Researcher: The target is an ester cyclase from Alphaproteobacteria, or possibly one domain of it: MSAETNRQLVETFFNVMWNSWSEEAMREILAADIDFRGSIGLHVTGHDGFRGYMQTIRDAFPDFHNRIDDIIATDDRAVARLTYSGTHQGELLGHAPTGRRIEYAGVALFTMTADRISKVWVLGDLWGLMQQISDGE

The starting design is a 76-residue minibinder: MSDEERAEIIGLAAEVALEFRGEQAEEFADYVVDNPDFTDEDLEAIEEAFERYLDELPDETVERMERLLDRLRRRR

This is the structural model for those sequences.
Amino acid sequence: MSAETNRQLVETFFNVMWNSWSEEAMREILAADIDFRGSIGLHVTGHDGFRGYMQTIRDAFPDFHNRIDDIIATDDRAVARLTYSGTHQGELLGHAPTGRRIEYAGVALFTMTADRISKVWVLGDLWGLMQQISDGE
Amino acid sequence: MSDEERAEIIGLAAEVALEFRGEQAEEFADYVVDNPDFTDEDLEAIEEAFERYLDELPDETVERMERLLDRLRRRR
């Protein structure tokens, strides 16, 4: 596919699927066998797995937001730099909700197959996130 | 994907990984080393990006970077 089309897939992935919690966008842009590893280090496969991952994030941060800081796309791959933010309102990785505003960085590597996203691997600043939800004890 | 585009994609990922505390840079290297979708050219781009930053880093970060580079080199 063209780099422009793949750039738009990445924009939809964050701005619509994640930022609006859109099941419809997920079904449209992700391959049925999507291989996904997210910013908190969890690996899931398929639409059902991805939906479960999204729900885990949504339960912890109902206002979770992905800000795209940079995108580079090619005809079969892309990379995005992200700033994630939200309010810690539910359990995350064994930590009870703190009510704190959090913000952390990440980078996502994308592989595209047949006009869909087939792999996403995200490296998130998990240490920085954990410091924020543990800080102020 | 052209060689220039490859360098930009992999270079950005490596640059971001360098900003993280903890073991996240090593996680990036593990992913790249174990993932057959990354070519030897991808590994070279990652090494080159990391080497550009060595002189700018505190000693603690340099140690993490050198471990990362050693892991990338072992794959090749």
């Amino acid at each position: 596919m063209s780099a422009e089309t793949n750039r738009q897939l990445v924009e939809t992935f964050f701005n619509v699927m994640w930022n609006s919690w859109s099941e419809e966008a997920m079904r449209e842009i992700l391959a049925a066998d999507i291989d996904f590893r997210g910013s908190i280090g969890l690996h899931v496969t398929g639409h059902d797995g991805f939906r479960g991952y999204m729900q885990t994030i949504r339960d912890a941060f109902p206002d979770f937001h992905n800000r795209i800081d940079d995108i580079i796309a090619t005809d079969d791959r892309a990379v995005a730099r992200l700033t994630y933010s939200g309010t810690h309102q539910g359990e995350l990785l064994g930590h009870a909700p703190t009510g704190r505003r959090i913000e952390y960085a990440g980078v996502a590597l994308f592989t595209m197959t047949a006009d869909r996203i087939s792999k996403v691997w995200v490296l998130g600043d998990l240490w920085g996130l954990m410091q924020q939800i543990s800080d102020g004890e | 994907m052209s060689d220039e585009e490859r360098a930009e994609i992999i270079g950005l990922a490596a640059e971001v990984a360098l900003e993280f505390r903890g073991e996240q840079a090593e996680e990036f290297a593990d992913y790249v080393v174990d993932n057959p979708d990354f070519t030897d050219e991808d590994l070279e781009a990652i090494e080159e990006a990391f080497e550009r930053y060595l002189d700018e880093l505190p000693d603690e970060t340099v140690e993490r970077m050198e471990r990362l580079l050693d892991r990338l080199r072992r794959r090749r």

How does it sit?

Modeller: Mainly through two helices lying against the target's strands. All structures and binding effects here are computed predictions, not measurements. On helix 1, the binder's I9, L12, A13 and V16 cover a largely nonpolar patch that includes the target's I72, V79, V107 and L109. Binder E19 forms a salt bridge with target R81, and binder F20 rests on target A105, G106 and L123 to D125. From helix 2, F28 and Y31 meet the target's W121, and E27 pairs with its R37.

Researcher: Call the best design so far the parent. What happens with A25V in helix 2 and N35E in the following loop?

Modeller: The pair scores above the starting design and becomes the parent. Position 25 has no stable target contact with either side chain. N35 grazes the target's K119, whereas E35 grazes its R77. An acid may suit those basic neighbours, but neither edit can be credited separately.

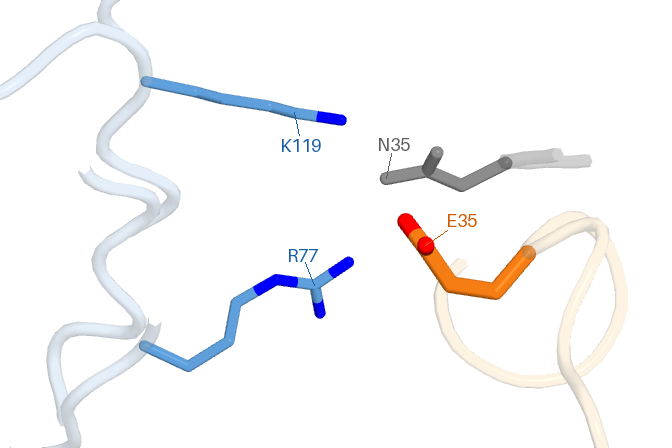
N35E near target R77 and K119, with the old side chain in gray, the new one in orange and target residues in blue. Here and below, any dashes link polar atoms that lie close in one sampled model; only those that persist from model to model count as bonds in the text.

Researcher: And Y31A, in helix 2?

Modeller: That is a large predicted loss. Y31 lies against the target's L109 and W121, and with alanine the binder has no reliable placement. A methyl group presumably cannot replace the broad ring that covers those hydrophobic side chains.

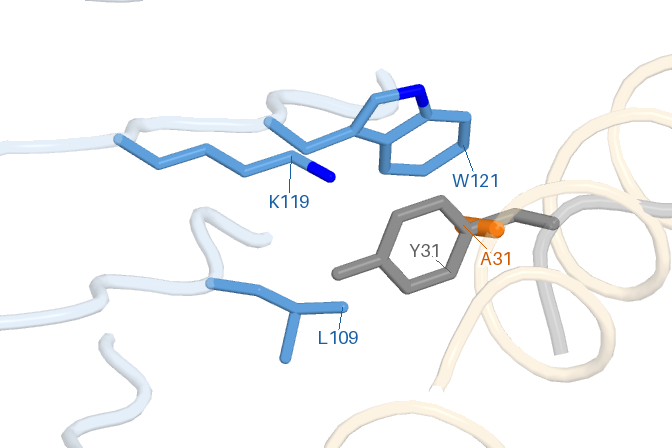
Y31A with target L109, K119 and W121.

Researcher: What about F20Y with R21L, where helix 1 ends?

Modeller: Together they score far below the parent. F20 sits on target A105, G106 and L123 to D125, and R21 leans on W127, but the variant's position is uncertain. The added hydroxyl may not fit, or the arginine may be missed. This trial cannot say which.

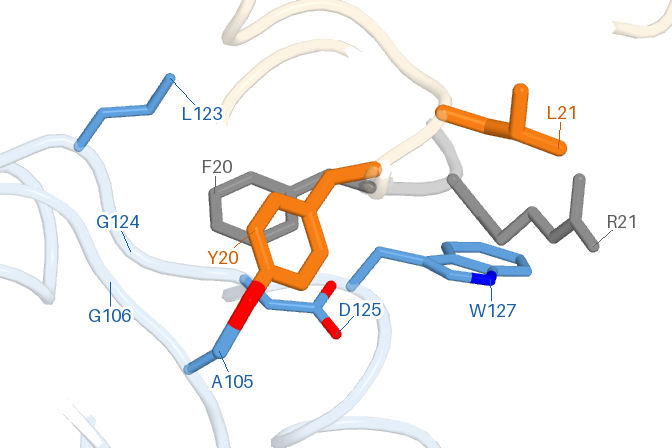
F20Y and R21L with target A105, G106, L123 to D125 and W127.

Researcher: How does F20E do alone?

Modeller: It is predicted to be very harmful, and no dependable binding arrangement emerges. Glutamate would put a negative charge beside the target's D125, on a surface that a flat, nonpolar ring covers in the parent. I infer that this spot favors the ring.

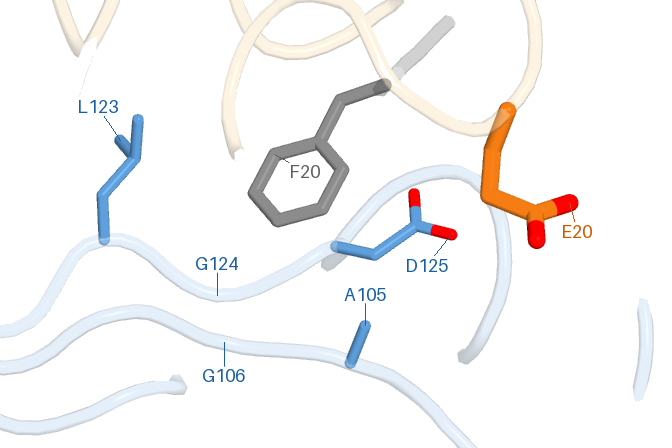
F20E laid onto the parent's pose, with target A105, G106 and L123 to D125.

Researcher: What does E23P do, near the start of helix 2?

Modeller: It brings a predicted gain and is carried forward. E23 has no lasting contact, while P23 settles against the target's W127. Proline is often tolerated in a helix's first turn, and its ring stacks well on aromatics, which may explain the gain.

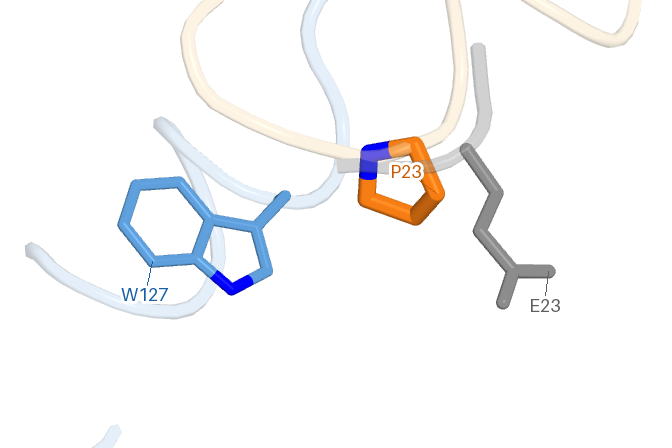
E23P with target W127.

Researcher: Take I9L with V16T, both in helix 1.

Modeller: That makes a far poorer predicted binder. L9 keeps isoleucine's contacts with target R77, A78 and V79 and adds I72, while T16 touches R81 and V107 as valine does. Elsewhere, binder M1 loses its backbone hydrogen bond to D75, A13 leaves V107, and E19's salt bridge breaks. The helix may sit differently, though either edit could be responsible.

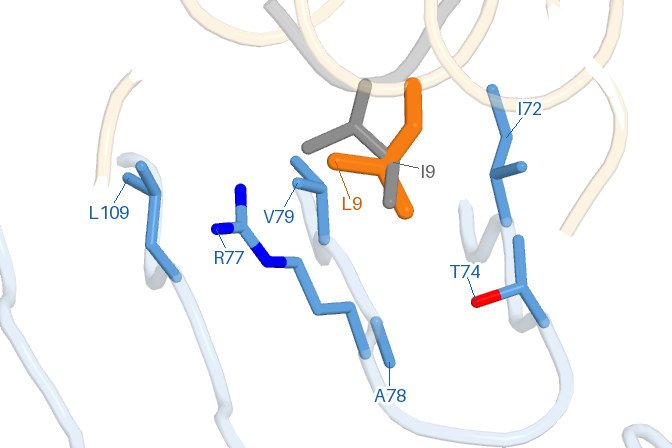
I9L with target I72, R77, A78 and V79.

Researcher: And V16E?

Modeller: It scores far below the parent. V16 nestles between the target's R81 and V107, whereas the glutamate variant cannot be placed with confidence. Pairing with R81 might seem possible, but the space probably suits a short side chain better than a longer, charged one.

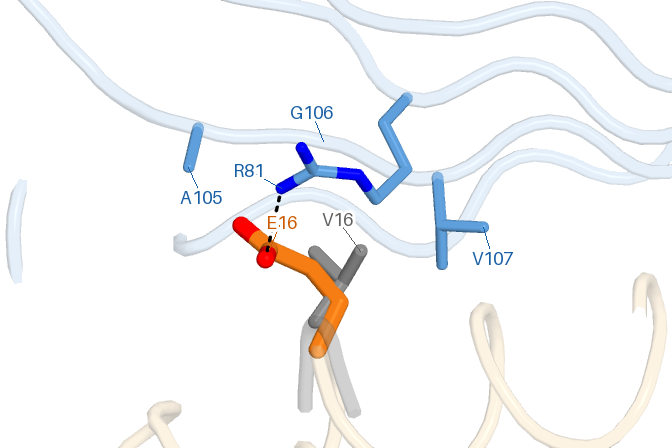
V16E with target R81, A105, G106 and V107.

Researcher: What comes of E19A, a turn further along?

Modeller: A predicted loss. E19 pairs with the target's R81, and alanine makes no consistent contact at all. The missing salt bridge is the likely cause.

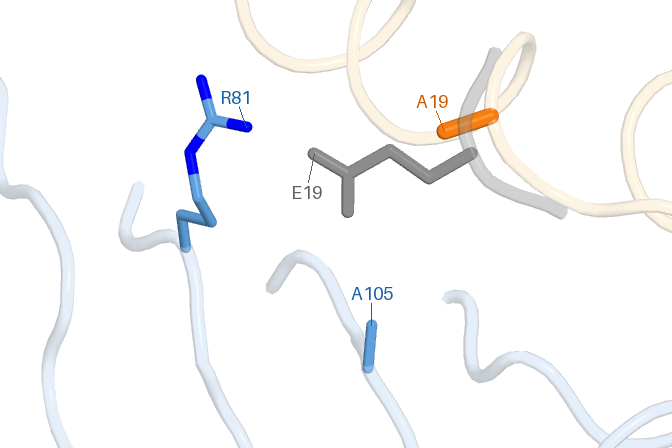
E19A with target R81 and A105.

Researcher: How about D3F in helix 1, with P36M in the loop after helix 2?

Modeller: The combination is predicted to be very harmful. Position 3 stays off the target, while M36, unlike proline, reaches target R77 and L109. Binder E8 and F28 gain contacts too, but the M1 hydrogen bond, A13's contact with V107 and the E19 salt bridge disappear. The new packing may come at helix 1's expense, though I cannot assign that to one edit.

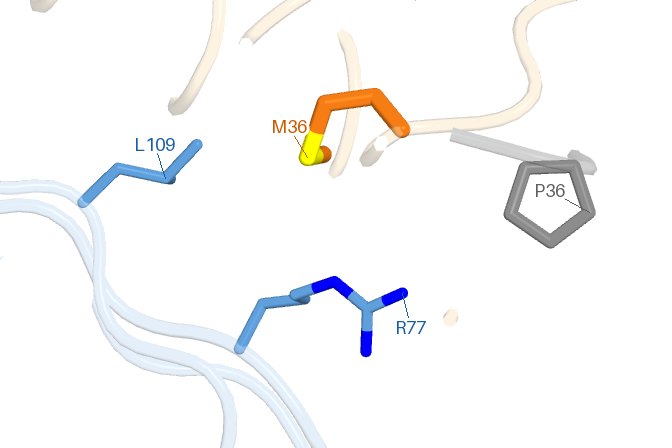
P36M with target R77 and L109, the old binder laid onto the new pose.

Researcher: What about E8K with V16T, both in helix 1?

Modeller: This is a better predicted binder, and it becomes the parent. Position 8 only brushes target I72 before and after, and T16 keeps valine's contacts with R81 and V107, so the contacts don't explain the gain. Threonine has nearly valine's shape and is evidently tolerated here, which casts suspicion on I9L in the earlier pairing.

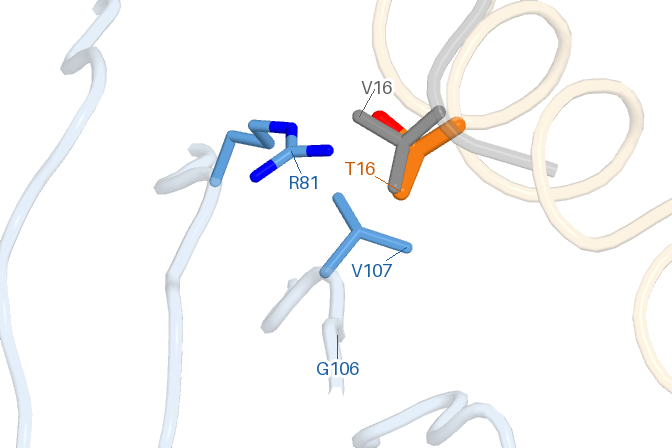
V16T with target R81, G106 and V107.

Researcher: And Q24E, in helix 2?

Modeller: It scores below the parent. E24 keeps glutamine's contact with target L123 and adds hydrogen bonds to the backbone of L126 and W127, and binder R21 picks up W127. However, the new negative charge sits close to the target's D125, and that repulsion plausibly outweighs the additions.

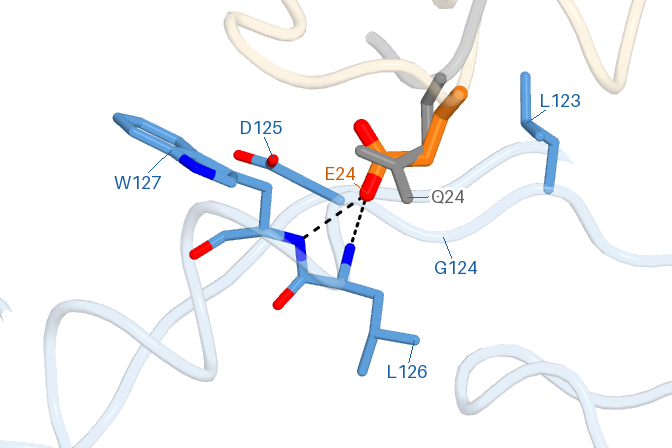
Q24E with target L123 to W127.

Researcher: What happens with T16G?

Modeller: It is predicted to be harmful. Glycine hardly reaches the target's R81 and V107, which threonine rests against, and binder E5 ends up near the like-charged D75. Removing the side chain probably leaves a gap, and glycine also tends to destabilize helices.

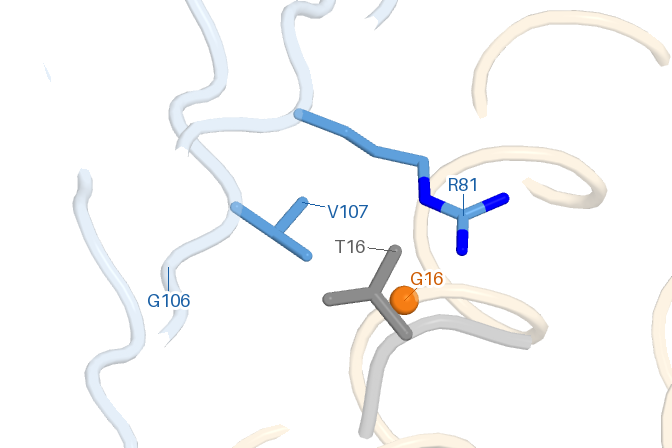
T16G with target R81, G106 and V107.

Researcher: How do I9L and Q24E fare together?

Modeller: They give a large predicted loss. L9 adds target I72 and T74 to isoleucine's contacts, and E24 again approaches D125. Binder Y31 also loses the hydrogen bond it makes to target R77 in this parent. Q24E alone costs less, so the leucine probably adds to the damage.

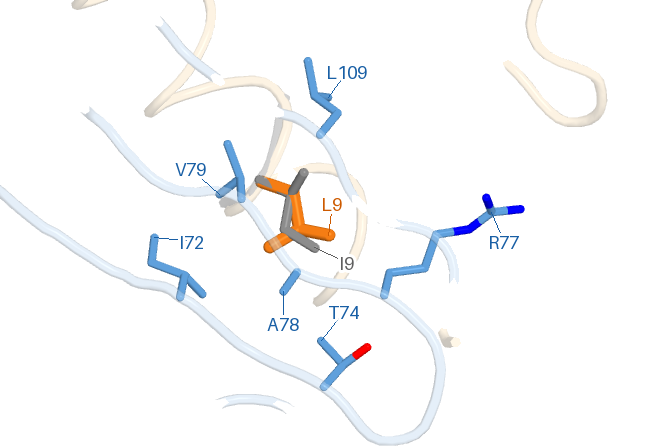
I9L with target I72, T74 and R77 to V79.

Researcher: And I9L with A49L, in helix 3?

Modeller: The result is a much poorer predicted binder. Position 49 stays clear of the target, while L9 again spreads to I72 and T74. Binder E35 gains a salt bridge with K119, but Y31's bond to R77 goes, and binder R6 comes near that same positive residue.

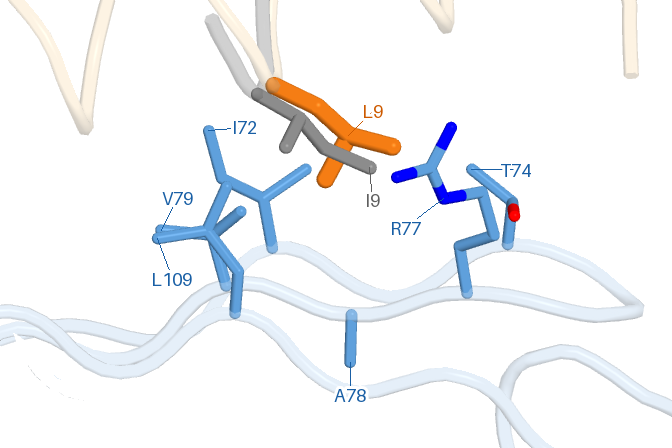
I9L with target I72, T74, R77 and V79.

Researcher: What does I9L do by itself?

Modeller: It scores far below the parent, so this edit alone is enough. Leucine touches the same target R77, A78 and V79, yet binder A13 loses V107, and Y31 loses both L109 and its bond to R77. Isoleucine branches next to the backbone, leucine one carbon further out. I infer that this change of shape disturbs how the neighbouring side chains fit.

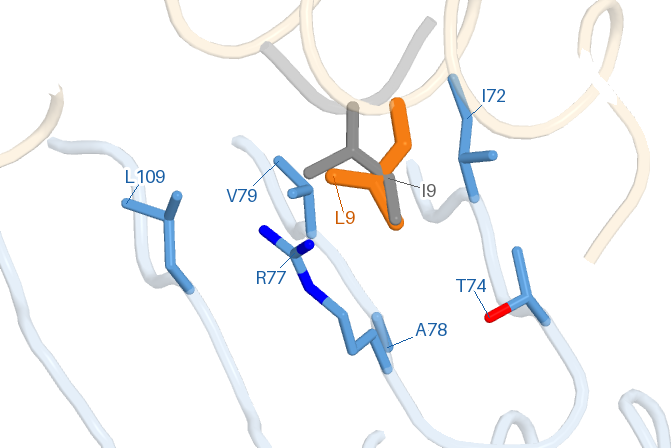
I9L with target R77, A78, V79 and L109.

Researcher: What about E5Y with E19L, at opposite ends of helix 1?

Modeller: That is a large predicted loss. Y5 keeps glutamate's contact with target T74 and adds I72, but L19 has no steady partner in place of the R81 salt bridge. Binder E27 also leaves L123, and R6 nears R77. Losing the bridge fits the E19A result, although the tyrosine's share is unknown.

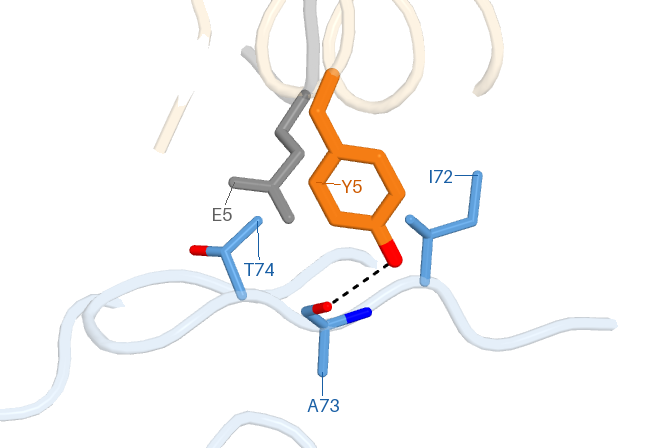
E5Y with target I72, A73 and T74.

Researcher: And I9L combined with P36M?

Modeller: The pair is predicted to be very harmful. L9 extends to target I72 and T74, and M36 gains L109. Despite other new contacts, the binder loses E19's salt bridge, P23's contact with W127 and Y31's hydrogen bond. Methionine does not make up for the leucine.

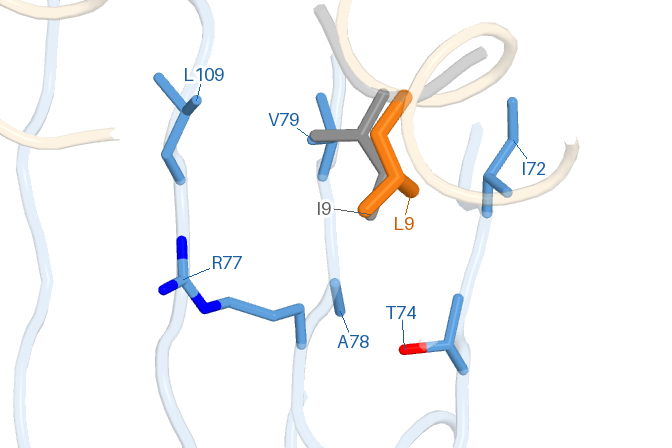
I9L with target I72, T74, R77 and L109.

Researcher: How does I9L do with E15S, also in helix 1?

Modeller: It scores far below the parent. Neither residue at 15 holds a target contact. L9 adds I72 and Y31's bond to R77 is lost, so the leucine is the likely cause.

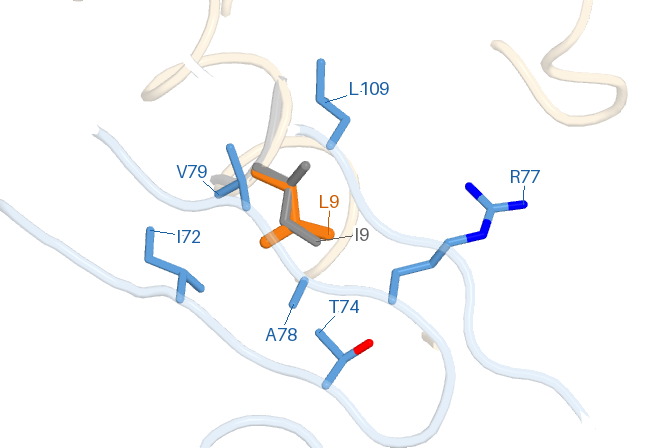
I9L with target I72 and R77 to V79.

Researcher: And I9L with E63R, in helix 4?

Modeller: This is a far poorer predicted binder. Position 63 is off the interface with either charge. L9 picks up target I72 and T74, and binder R21 gains W127, but Y31 again gives up its bond to R77, as with I9L alone.

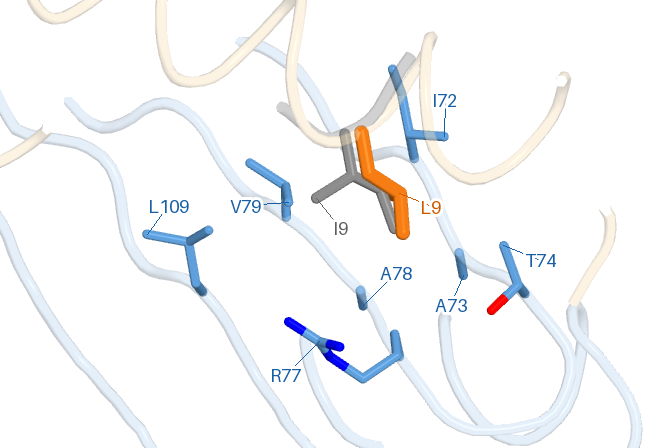
I9L with target I72, T74 and R77 to V79.

Researcher: Which design comes out best overall?

Modeller: The one carrying E8K, V16T, E23P, A25V and N35E. It scores far above the start, with a confidently predicted interface: MSDEERAKIIGLAAETALEFRGPQVEEFADYVVDEPDFTDEDLEAIEEAFERYLDELPDETVERMERLLDRLRRRR

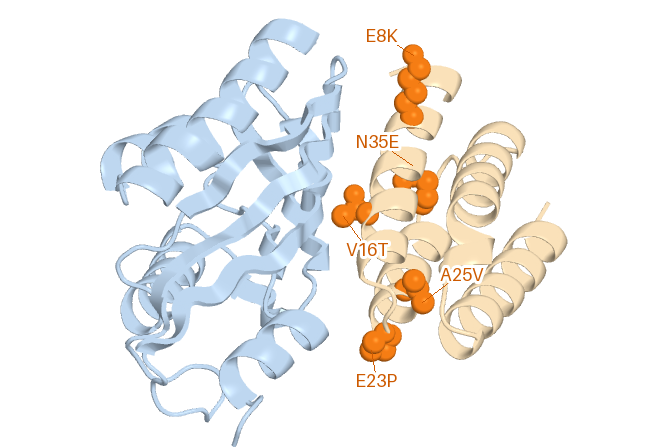
The whole final complex, with the target pale blue, the binder pale orange and the side chains that differ from the start as orange spheres.

Researcher: So what does this target want from a binder?

Modeller: The predictions favor close-fitting side chains along its strands. On the binder, that means isoleucine at 9 against target R77 to V79, and a small branched residue, valine or threonine, at 16 against R81 and V107. They favor phenylalanine at 20 over A105 and L123 to D125, and tyrosine at 31 on L109 and W121. Around that core, they favor glutamate at 19 for R81, proline at 23 for W127, and neutral glutamine at 24 near D125. Binder L12 and A13 add packing, and E27 and E35 pair with target R37 and R77, though none of those is tested alone.

The predictions argue against leucine at 9, glycine or glutamate at 16, alanine at 31, glutamate at 20 or 24, and giving up the salt bridge at 19. Extra contacts are no guarantee, since several variants gain some, lose established ones and score below the parent.